# Mutating a minibinder against a protein-tyrosine-phosphatase

The target is a protein-tyrosine-phosphatase from Micrococcaceae.

Target sequence: MTLVAVVCTGNICRSPMAEYMIRAAAEEAGLFNVFVTSAGTTGWELGNPIDSRASEILQSLGHDASEHTARQFELHEFSNVDLVLAMEDEHYAHLRHLAPTAHDRAKVRMFRAFDPKVAHRGIEDQGIYDPWYGEESDFEAVRDLIAASIPGIIDYLRELEEAPSGKPSPPGEDKDQY

Starting binder, 75 residues: NEEEEEEKIVEEILEKIKEVEEEFKKGKISPEEALKKVAEIVKILFSSDLSEENFLDLFERLLYLYKHIKRKKNQ

Folding the sequences together gives this model.
């Protein structure tokens, strides 16, 4: 079983949108041992449903996120997750600081490190900005940034399921994997 | 008691932050007006006798709001 957690600030816009999109893409690719969840770096929205604007985007893609409730990513989750996808550099920094070991820190990757168009950029240029303060067009932009990264994420997850060693590392892999 | 009084102060400051967040999100106030309101909340926060944990949590949320106001102002 491979467990993926997507993490943004509040867990009501970006990370639930990505959760449902990755889950659907993994199922379409035949990766039935992949489990996807999402959380926030904060408890600011704890228990709240997905933002209605994000929900509308997912509905247009054929996904129902009505059961989503916002939660905060907790330290103990590192023992169970295989990949933690940070949506901005501040989430990346927070999660790496939270990680109890170098092994757990190596699980944290920038979401857009899997997008070949920006994989070569620094983490400060690989963010998916918070659309909460924006318009419908900002949510559409977030959807498109997520979609551009999904093929690379799916390729990586397939490699994890197929081989224990000898496979290339994912884009943007952290040097502190020890 | 002391814990109940702190919780009330935290809730009061949080409600002020949320009001600015909503007004700014809805375009009811300009980035400049929002920055003035943030500055007022900063003064209240720093004058409040709060635990380190509560102070930092409120400050982090306020700083997050400030960051987004500045991004909008620069557009």
């Amino acid at each position: 079983m491979t467990l993926v957690a997507v993490v943004c600030t509040g867990n009501i816009c970006r990370s639930p949108m990505a959760e449902y999109m990755i889950r659907a893409a993994a199922e379409e690719a035949g990766l039935f041992n992949v489990f996807v969840t999402s959380a926030g770096t904060t408890g600011w929205e704890l228990g709240n449903p997905i933002d209605s604007r994000a929900s509308e985007i997912l509905q247009s893609l054929g996904h129902d996120a009505s059961e989503h409730t916002a939660r905060q990513f907790e330290l103990h989750e590192f023992s169970n997750v295989d990949l933690v996808l940070a949506m901005e550099d501040e989430h990346y920094a927070h999660l790496r600081h939270l990680a109890p070991t170098a092994h757990d820190r190596a699980k944290v990757r920038m979401f857009r490190a899997f997008d070949p168009k920006v994989a070569h950029r620094g983490i400060e240029d690989q963010g998916i900005y918070d659309p909460w303060y924006g318009e419908e067009s900002d949510f559409e932009a977030v959807r498109d940034l997520i979609a551009a990264s999904i093929p690379g994420i799916i390729d990586y997850l397939r490699e994890l399921e197929e081989a224990p060693s000898g496979k290339p590392s994912p884009p943007g892999e952290d040097k502190d994997q020890y | 008691n002391e814990e109940e009084e702190e919780e009330k102060i935290v809730e009061e400051i949080l409600e002020k932050i949320k009001e600015v967040e909503e007004e700014f999100k809805k375009g009811k106030i300009s980035p400049e007006e929002a920055l003035k309101k943030v500055a007022e909340i900063v003064k209240i926060l720093f004058s409040s006798d709060l635990s380190e944990e509560n102070f930092l949590d409120l400050f982090e949320r306020l700083l997050y709001l400030y960051k987004h106001i500045k991004r909008k102002k620069n557009q």

Every structure and outcome here is a computational prediction, and none has been confirmed by experiment.

## Mutant 1: R61H

With R61H, the modelled interface is rated about the same, and the starting design remains the running best. Arginine and histidine both pack against target W44 from the binder's third helix. Elsewhere, binder D57 gains a hydrogen bond to W44 and binder Y64 reaches target Y133, but binder E21 approaches the like-charged target E45. These changes may offset one another.

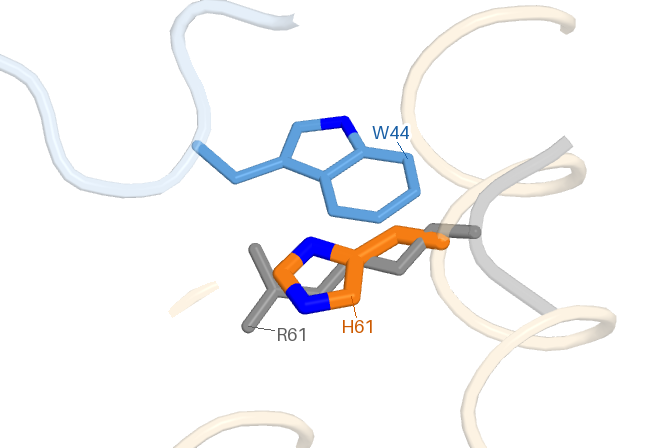
R61H beside target W44, with the old side chain in gray, the new one in orange and the target in blue. Throughout, dashed lines are the polar contacts of just the one model drawn; the discussion ignores those that don't recur across predictions.

## Mutant 2: E21D and E60L

E21D with E60L is strongly disfavored by the calculation. In the running best, binder E21 in helix 1 lies against target W132, and binder E60 in helix 3 against target W44. The mutant cannot be placed with confidence. Aspartate shortens one side chain and leucine makes the other nonpolar, but their effects cannot be separated.

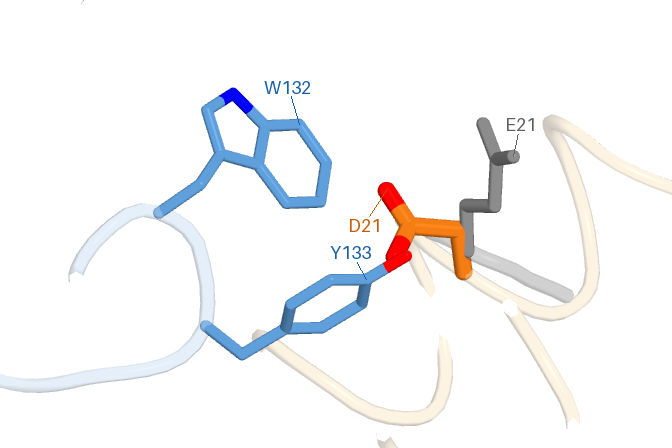
E21D near target W132 and Y133, with the mutant laid onto the earlier design's pose.

## Mutant 3: K25L

The modelled interface deteriorates with K25L. The lysine, in helix 1, packs against target W132 while sitting near target R53, another positive charge. Leucine removes that potential repulsion, yet the binder's placement becomes uncertain. A long, flexible side chain may matter more here than avoiding the like charge.

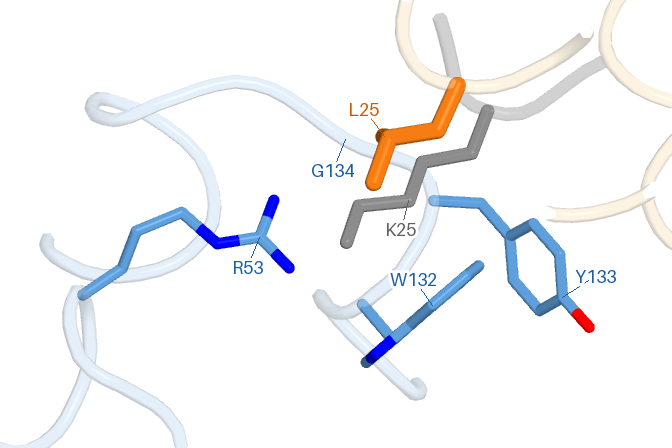
K25L with target R53, W132, Y133 and G134.

## Mutant 4: H68W

H68W makes the modelled interface deteriorate sharply. The histidine rests on target Y133 from helix 3, whereas the tryptophan mutant has no reliable docking arrangement. The larger double ring may not fit this spot.

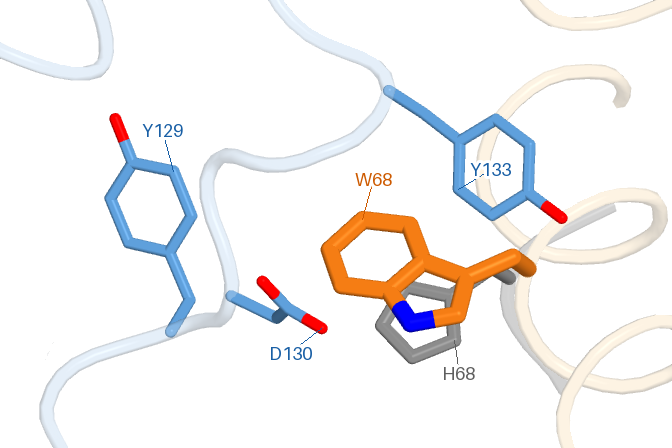
H68W with target Y129, D130 and Y133.

## Mutant 5: E60H

E60H is favored by the calculation and becomes the running best. Both side chains pack against target W44, so the partner is unchanged. A plausible reading is that a small, flat, mostly neutral ring suits the tryptophan's surface better than a carboxylate does.

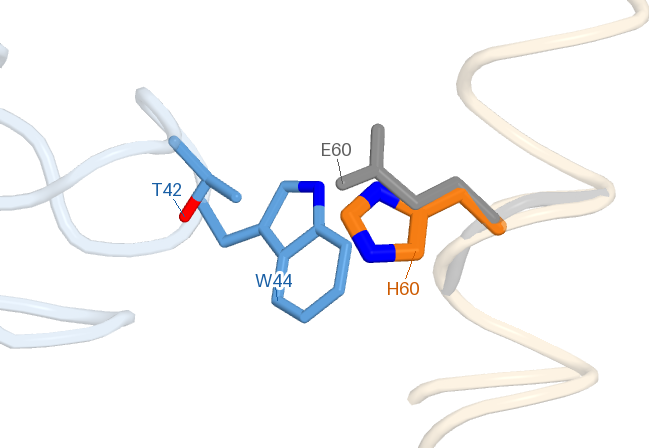
E60H beside target T42 and W44.

## Mutant 6: D57E

The calculation disfavors D57E. In the running best, this helix 3 aspartate forms a hydrogen bond with target W44, and glutamate keeps it. The contacts therefore do not explain the decline, although the extra methylene could make the bond harder to hold in position.

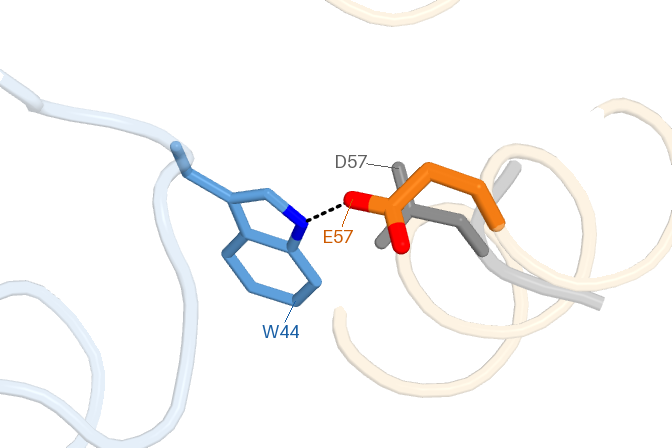
D57E beside target W44.

## Mutant 7: F24Y

With F24Y, the modelled interface deteriorates. Either ring packs from helix 1 onto target Y133, and in the mutant binder Y64 also packs against target D130 and Y133. That added packing brings no net benefit. Perhaps the new hydroxyl is poorly accommodated, but the contacts show no clear cause.

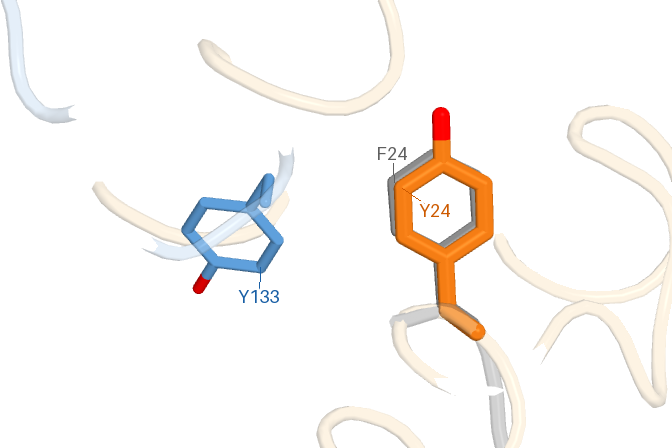
F24Y beside target Y133.

## Mutant 8: R61H

R61H, now made alongside H60, is disfavored by the calculation. Histidine again preserves the packing on target W44, and binder K18 gains a hydrogen bond to the W44 backbone and a salt bridge to target E45. These gains do not account for the result. Since the same mutation was neutral alongside E60, its effect appears to depend on its neighbor.

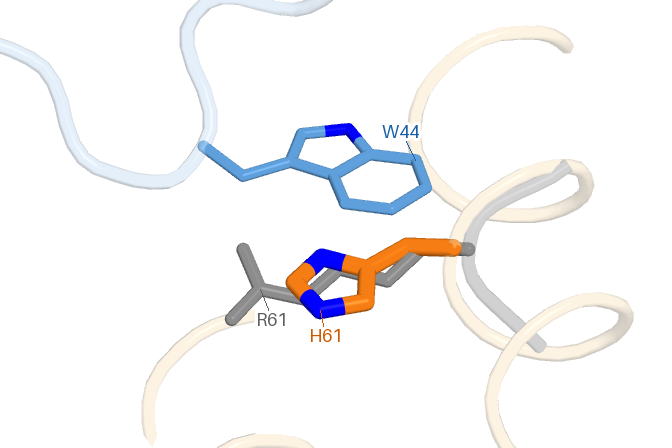
R61H beside target W44.

## Mutant 9: H68F

The modelled interface deteriorates with H68F. Phenylalanine keeps the contact with target Y133 and adds target D130, while binder K25 also reaches Y133. However, binder R71 loses its packing on target Y129, and binder K72 loses its hydrogen bond to the Y133 backbone. As with tryptophan, a larger ring may disturb how this end of helix 3 sits.

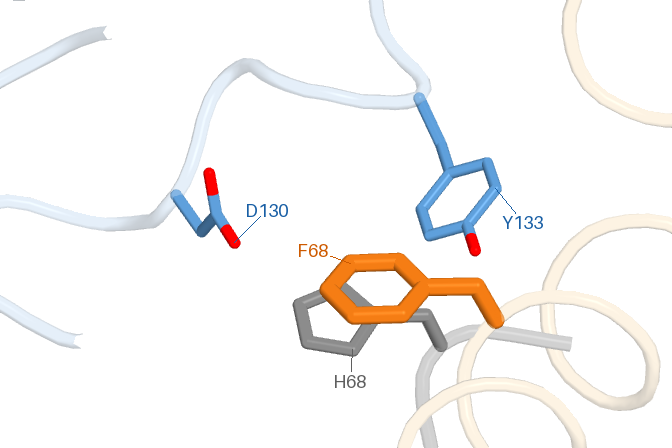
H68F with target D130 and Y133.

## Mutant 10: E22D and Y64I

The calculation strongly disfavors E22D with Y64I. In the running best, binder E22 in helix 1 only grazes target W132, while binder Y64 in helix 3 packs against target T9 and W44 and hydrogen-bonds to target D130. No dependable pose emerges for the mutant. Isoleucine lacks both the ring and the hydroxyl, making Y64I the likelier cause, though it is not tested alone.

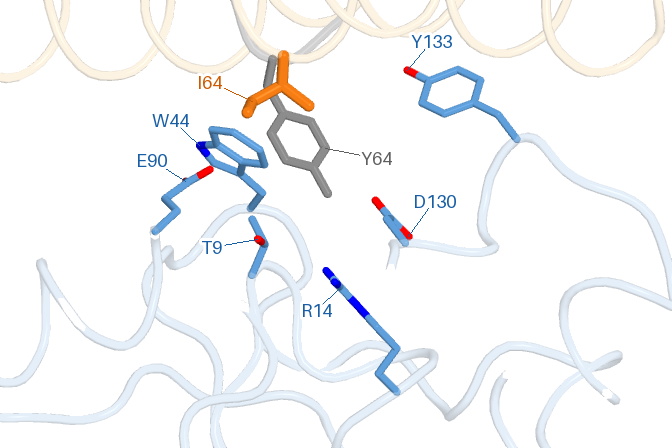
Y64I with target T9, R14, W44, E90, D130 and Y133.

## Mutant 11: A34S and S51T

The modelled interface improves with A34S and S51T, and both are carried into the running best. Binder position 34 lies in helix 2 and position 51 in a loop, and neither touches the target consistently before or after. The added hydroxyl or methyl group may act through the binder's own structure, but the contacts give no explanation, and neither mutation can be credited alone.

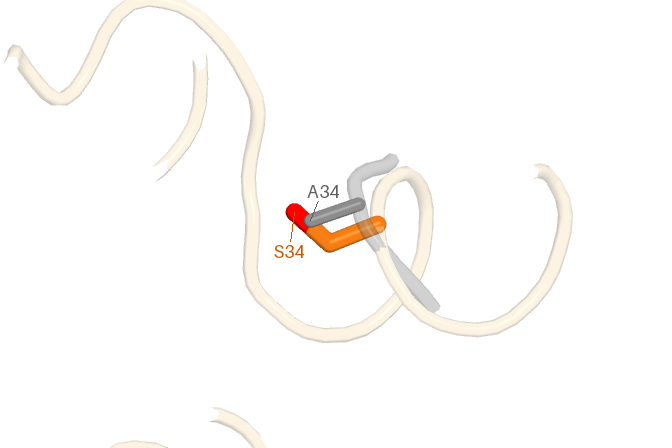
A34S, with no target residue close enough to be drawn.

## Mutant 12: K67N

K67N is disfavored by the calculation. The lysine extends from helix 3 to form a salt bridge with target E90. Asparagine, shorter and uncharged, makes no lasting target contact, so the lost charge pair is the probable reason.

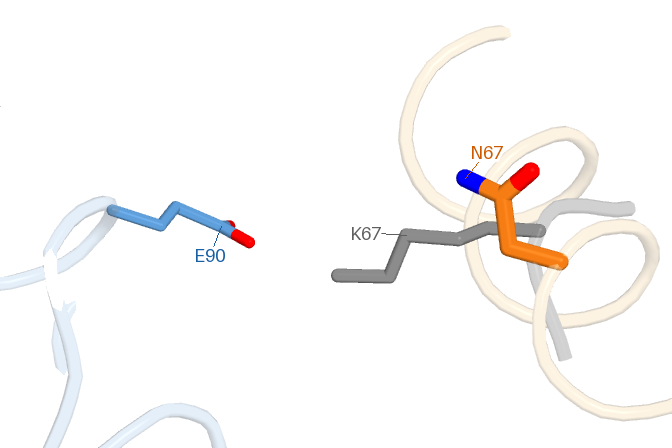
K67N with target E90.

## Mutant 13: H60W

With H60W, the modelled interface deteriorates. Tryptophan still packs against target W44, as histidine does. Aromatic character alone is apparently not enough at this position, and the smaller ring may fit better.

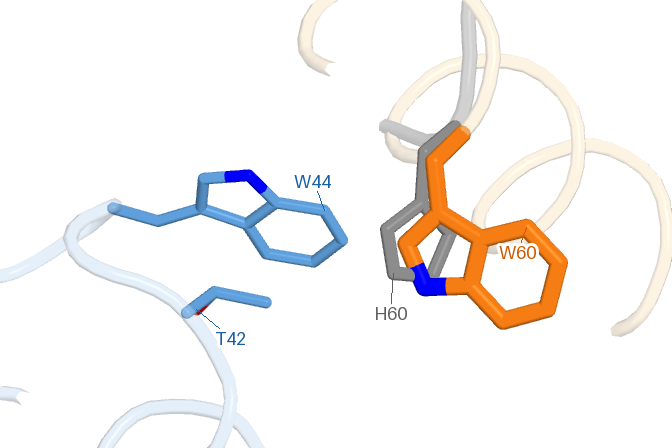
H60W beside target T42 and W44.

## Mutant 14: H60E

The calculation disfavors H60E, which restores the starting residue. Glutamate retains the packing on target W44. The result agrees with mutant 5 and shows that the preference for histidine persists with binder S34 and T51 in place.

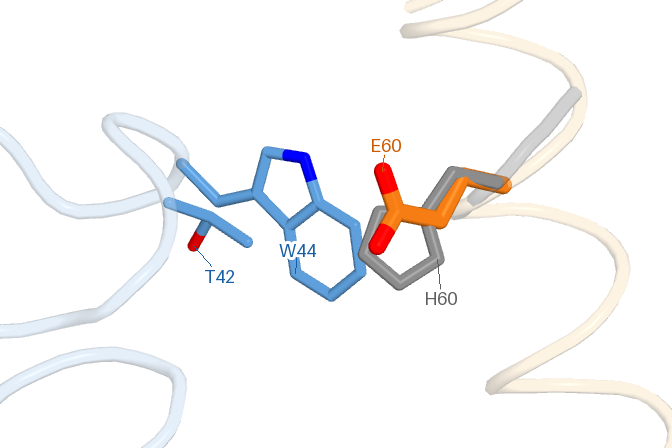
H60E beside target T42 and W44.

## Mutant 15: F24Y and K25Y

Combining F24Y and K25Y makes the modelled interface deteriorate sharply. Binder F24 and K25 pack against target Y133 and W132 respectively, but with two tyrosines the pose is unresolved. F24Y alone was disfavored less severely on an earlier design, which suggests that a bulky, uncharged ring at 25 adds to the problem.

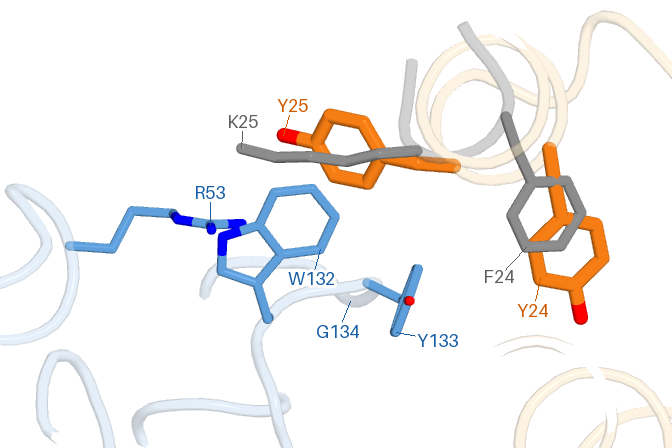
K25Y and F24Y with target R53, W132, Y133 and G134.

## Mutant 16: R61V

R61V is strongly disfavored by the calculation. Arginine lies against target W44, whereas the valine mutant cannot be docked convincingly. Valine is short, branched and less suited to helices, so it may lack the reach and flat surface that arginine and histidine offer.

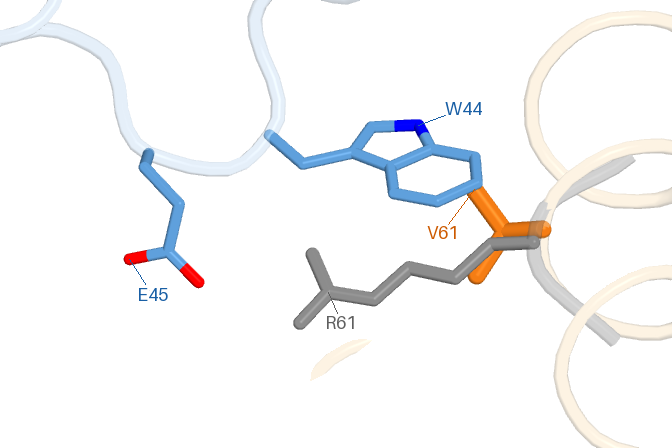
R61V near target W44 and E45, with the mutant laid onto the earlier design's pose.

## Mutant 17: H60Q and R61G

With H60Q and R61G, the modelled interface deteriorates greatly. Both original side chains pack against target W44, and without them the binder's position is uncertain. Glutamine removes a ring, while glycine removes a whole side chain and may loosen helix 3. How much each contributes is unknown.

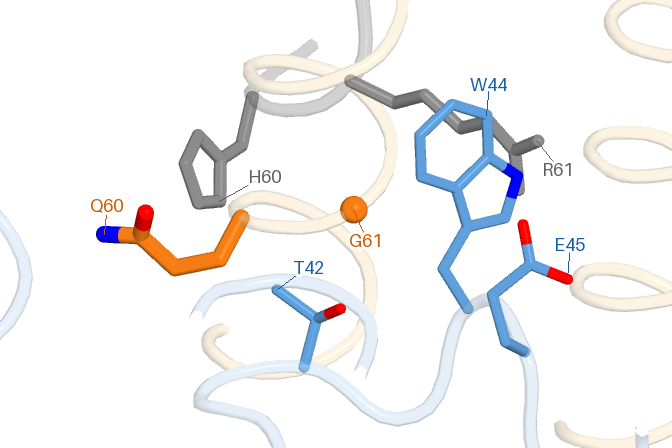
H60Q and R61G with target T42, W44 and E45.

## Mutant 18: K25R

K25R is favored by the calculation and becomes the running best. Arginine keeps the packing on target W132 and adds packing on target R53 and Y133, although it still carries the same charge as R53. Its flat guanidinium group can lie against aromatic rings and other arginines, which may outweigh the repulsion.

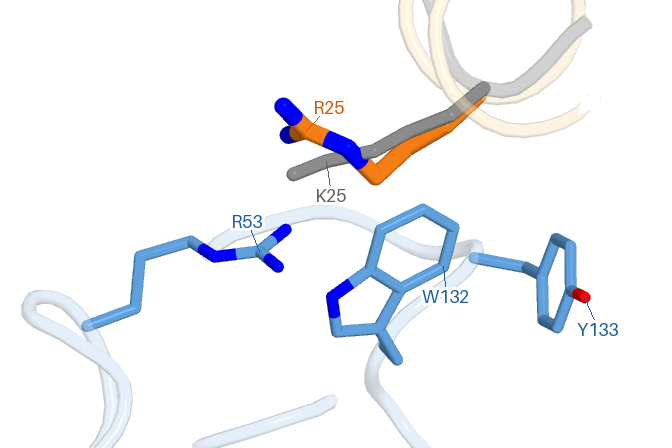
K25R with target R53, W132 and Y133.

## The final design

Mutant 18 is the best overall, carrying K25R, A34S, S51T and E60H. The calculation favors it strongly over the starting design and predicts its interface with confidence.

Final sequence: NEEEEEEKIVEEILEKIKEVEEEFRKGKISPEESLKKVAEIVKILFSSDLTEENFLDLFHRLLYLYKHIKRKKNQ

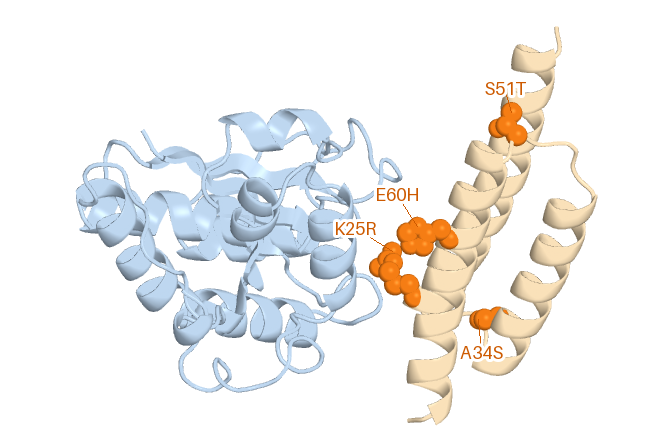
The final complex, with the target in pale blue, the binder in pale orange and the side chains that differ from the start as orange spheres.

## What this target wants from a binder

The predictions favor a binder whose first and third helices cover the target's aromatic loop residues W44, W132 and Y133. Around target W44, they favor a short hydrogen-bonding aspartate at binder position 57, a compact histidine at 60 and a long arginine at 61. Binder Y64 spans target T9, W44 and Y133 and hydrogen-bonds to D130, so both its ring and its hydroxyl appear worth keeping. Binder K67 supplies the positive charge for target E90.

On the other side, target W132 is met by binder E21, E22 and R25, with arginine preferred at 25 despite the nearby target R53. Target Y133 is covered by binder F24, R25, L65 and H68, with phenylalanine preferred to tyrosine at 24, while binder R71 rests on target Y129. Away from the interface, S34 and T51 are favored as a pair.

The predictions argue against larger rings at 60 and 68, valine at 61, leucine at 25, a longer acid at 57 and loss of the charge at 67. Added contacts alone are a poor guide, since several mutants gain them and are still disfavored.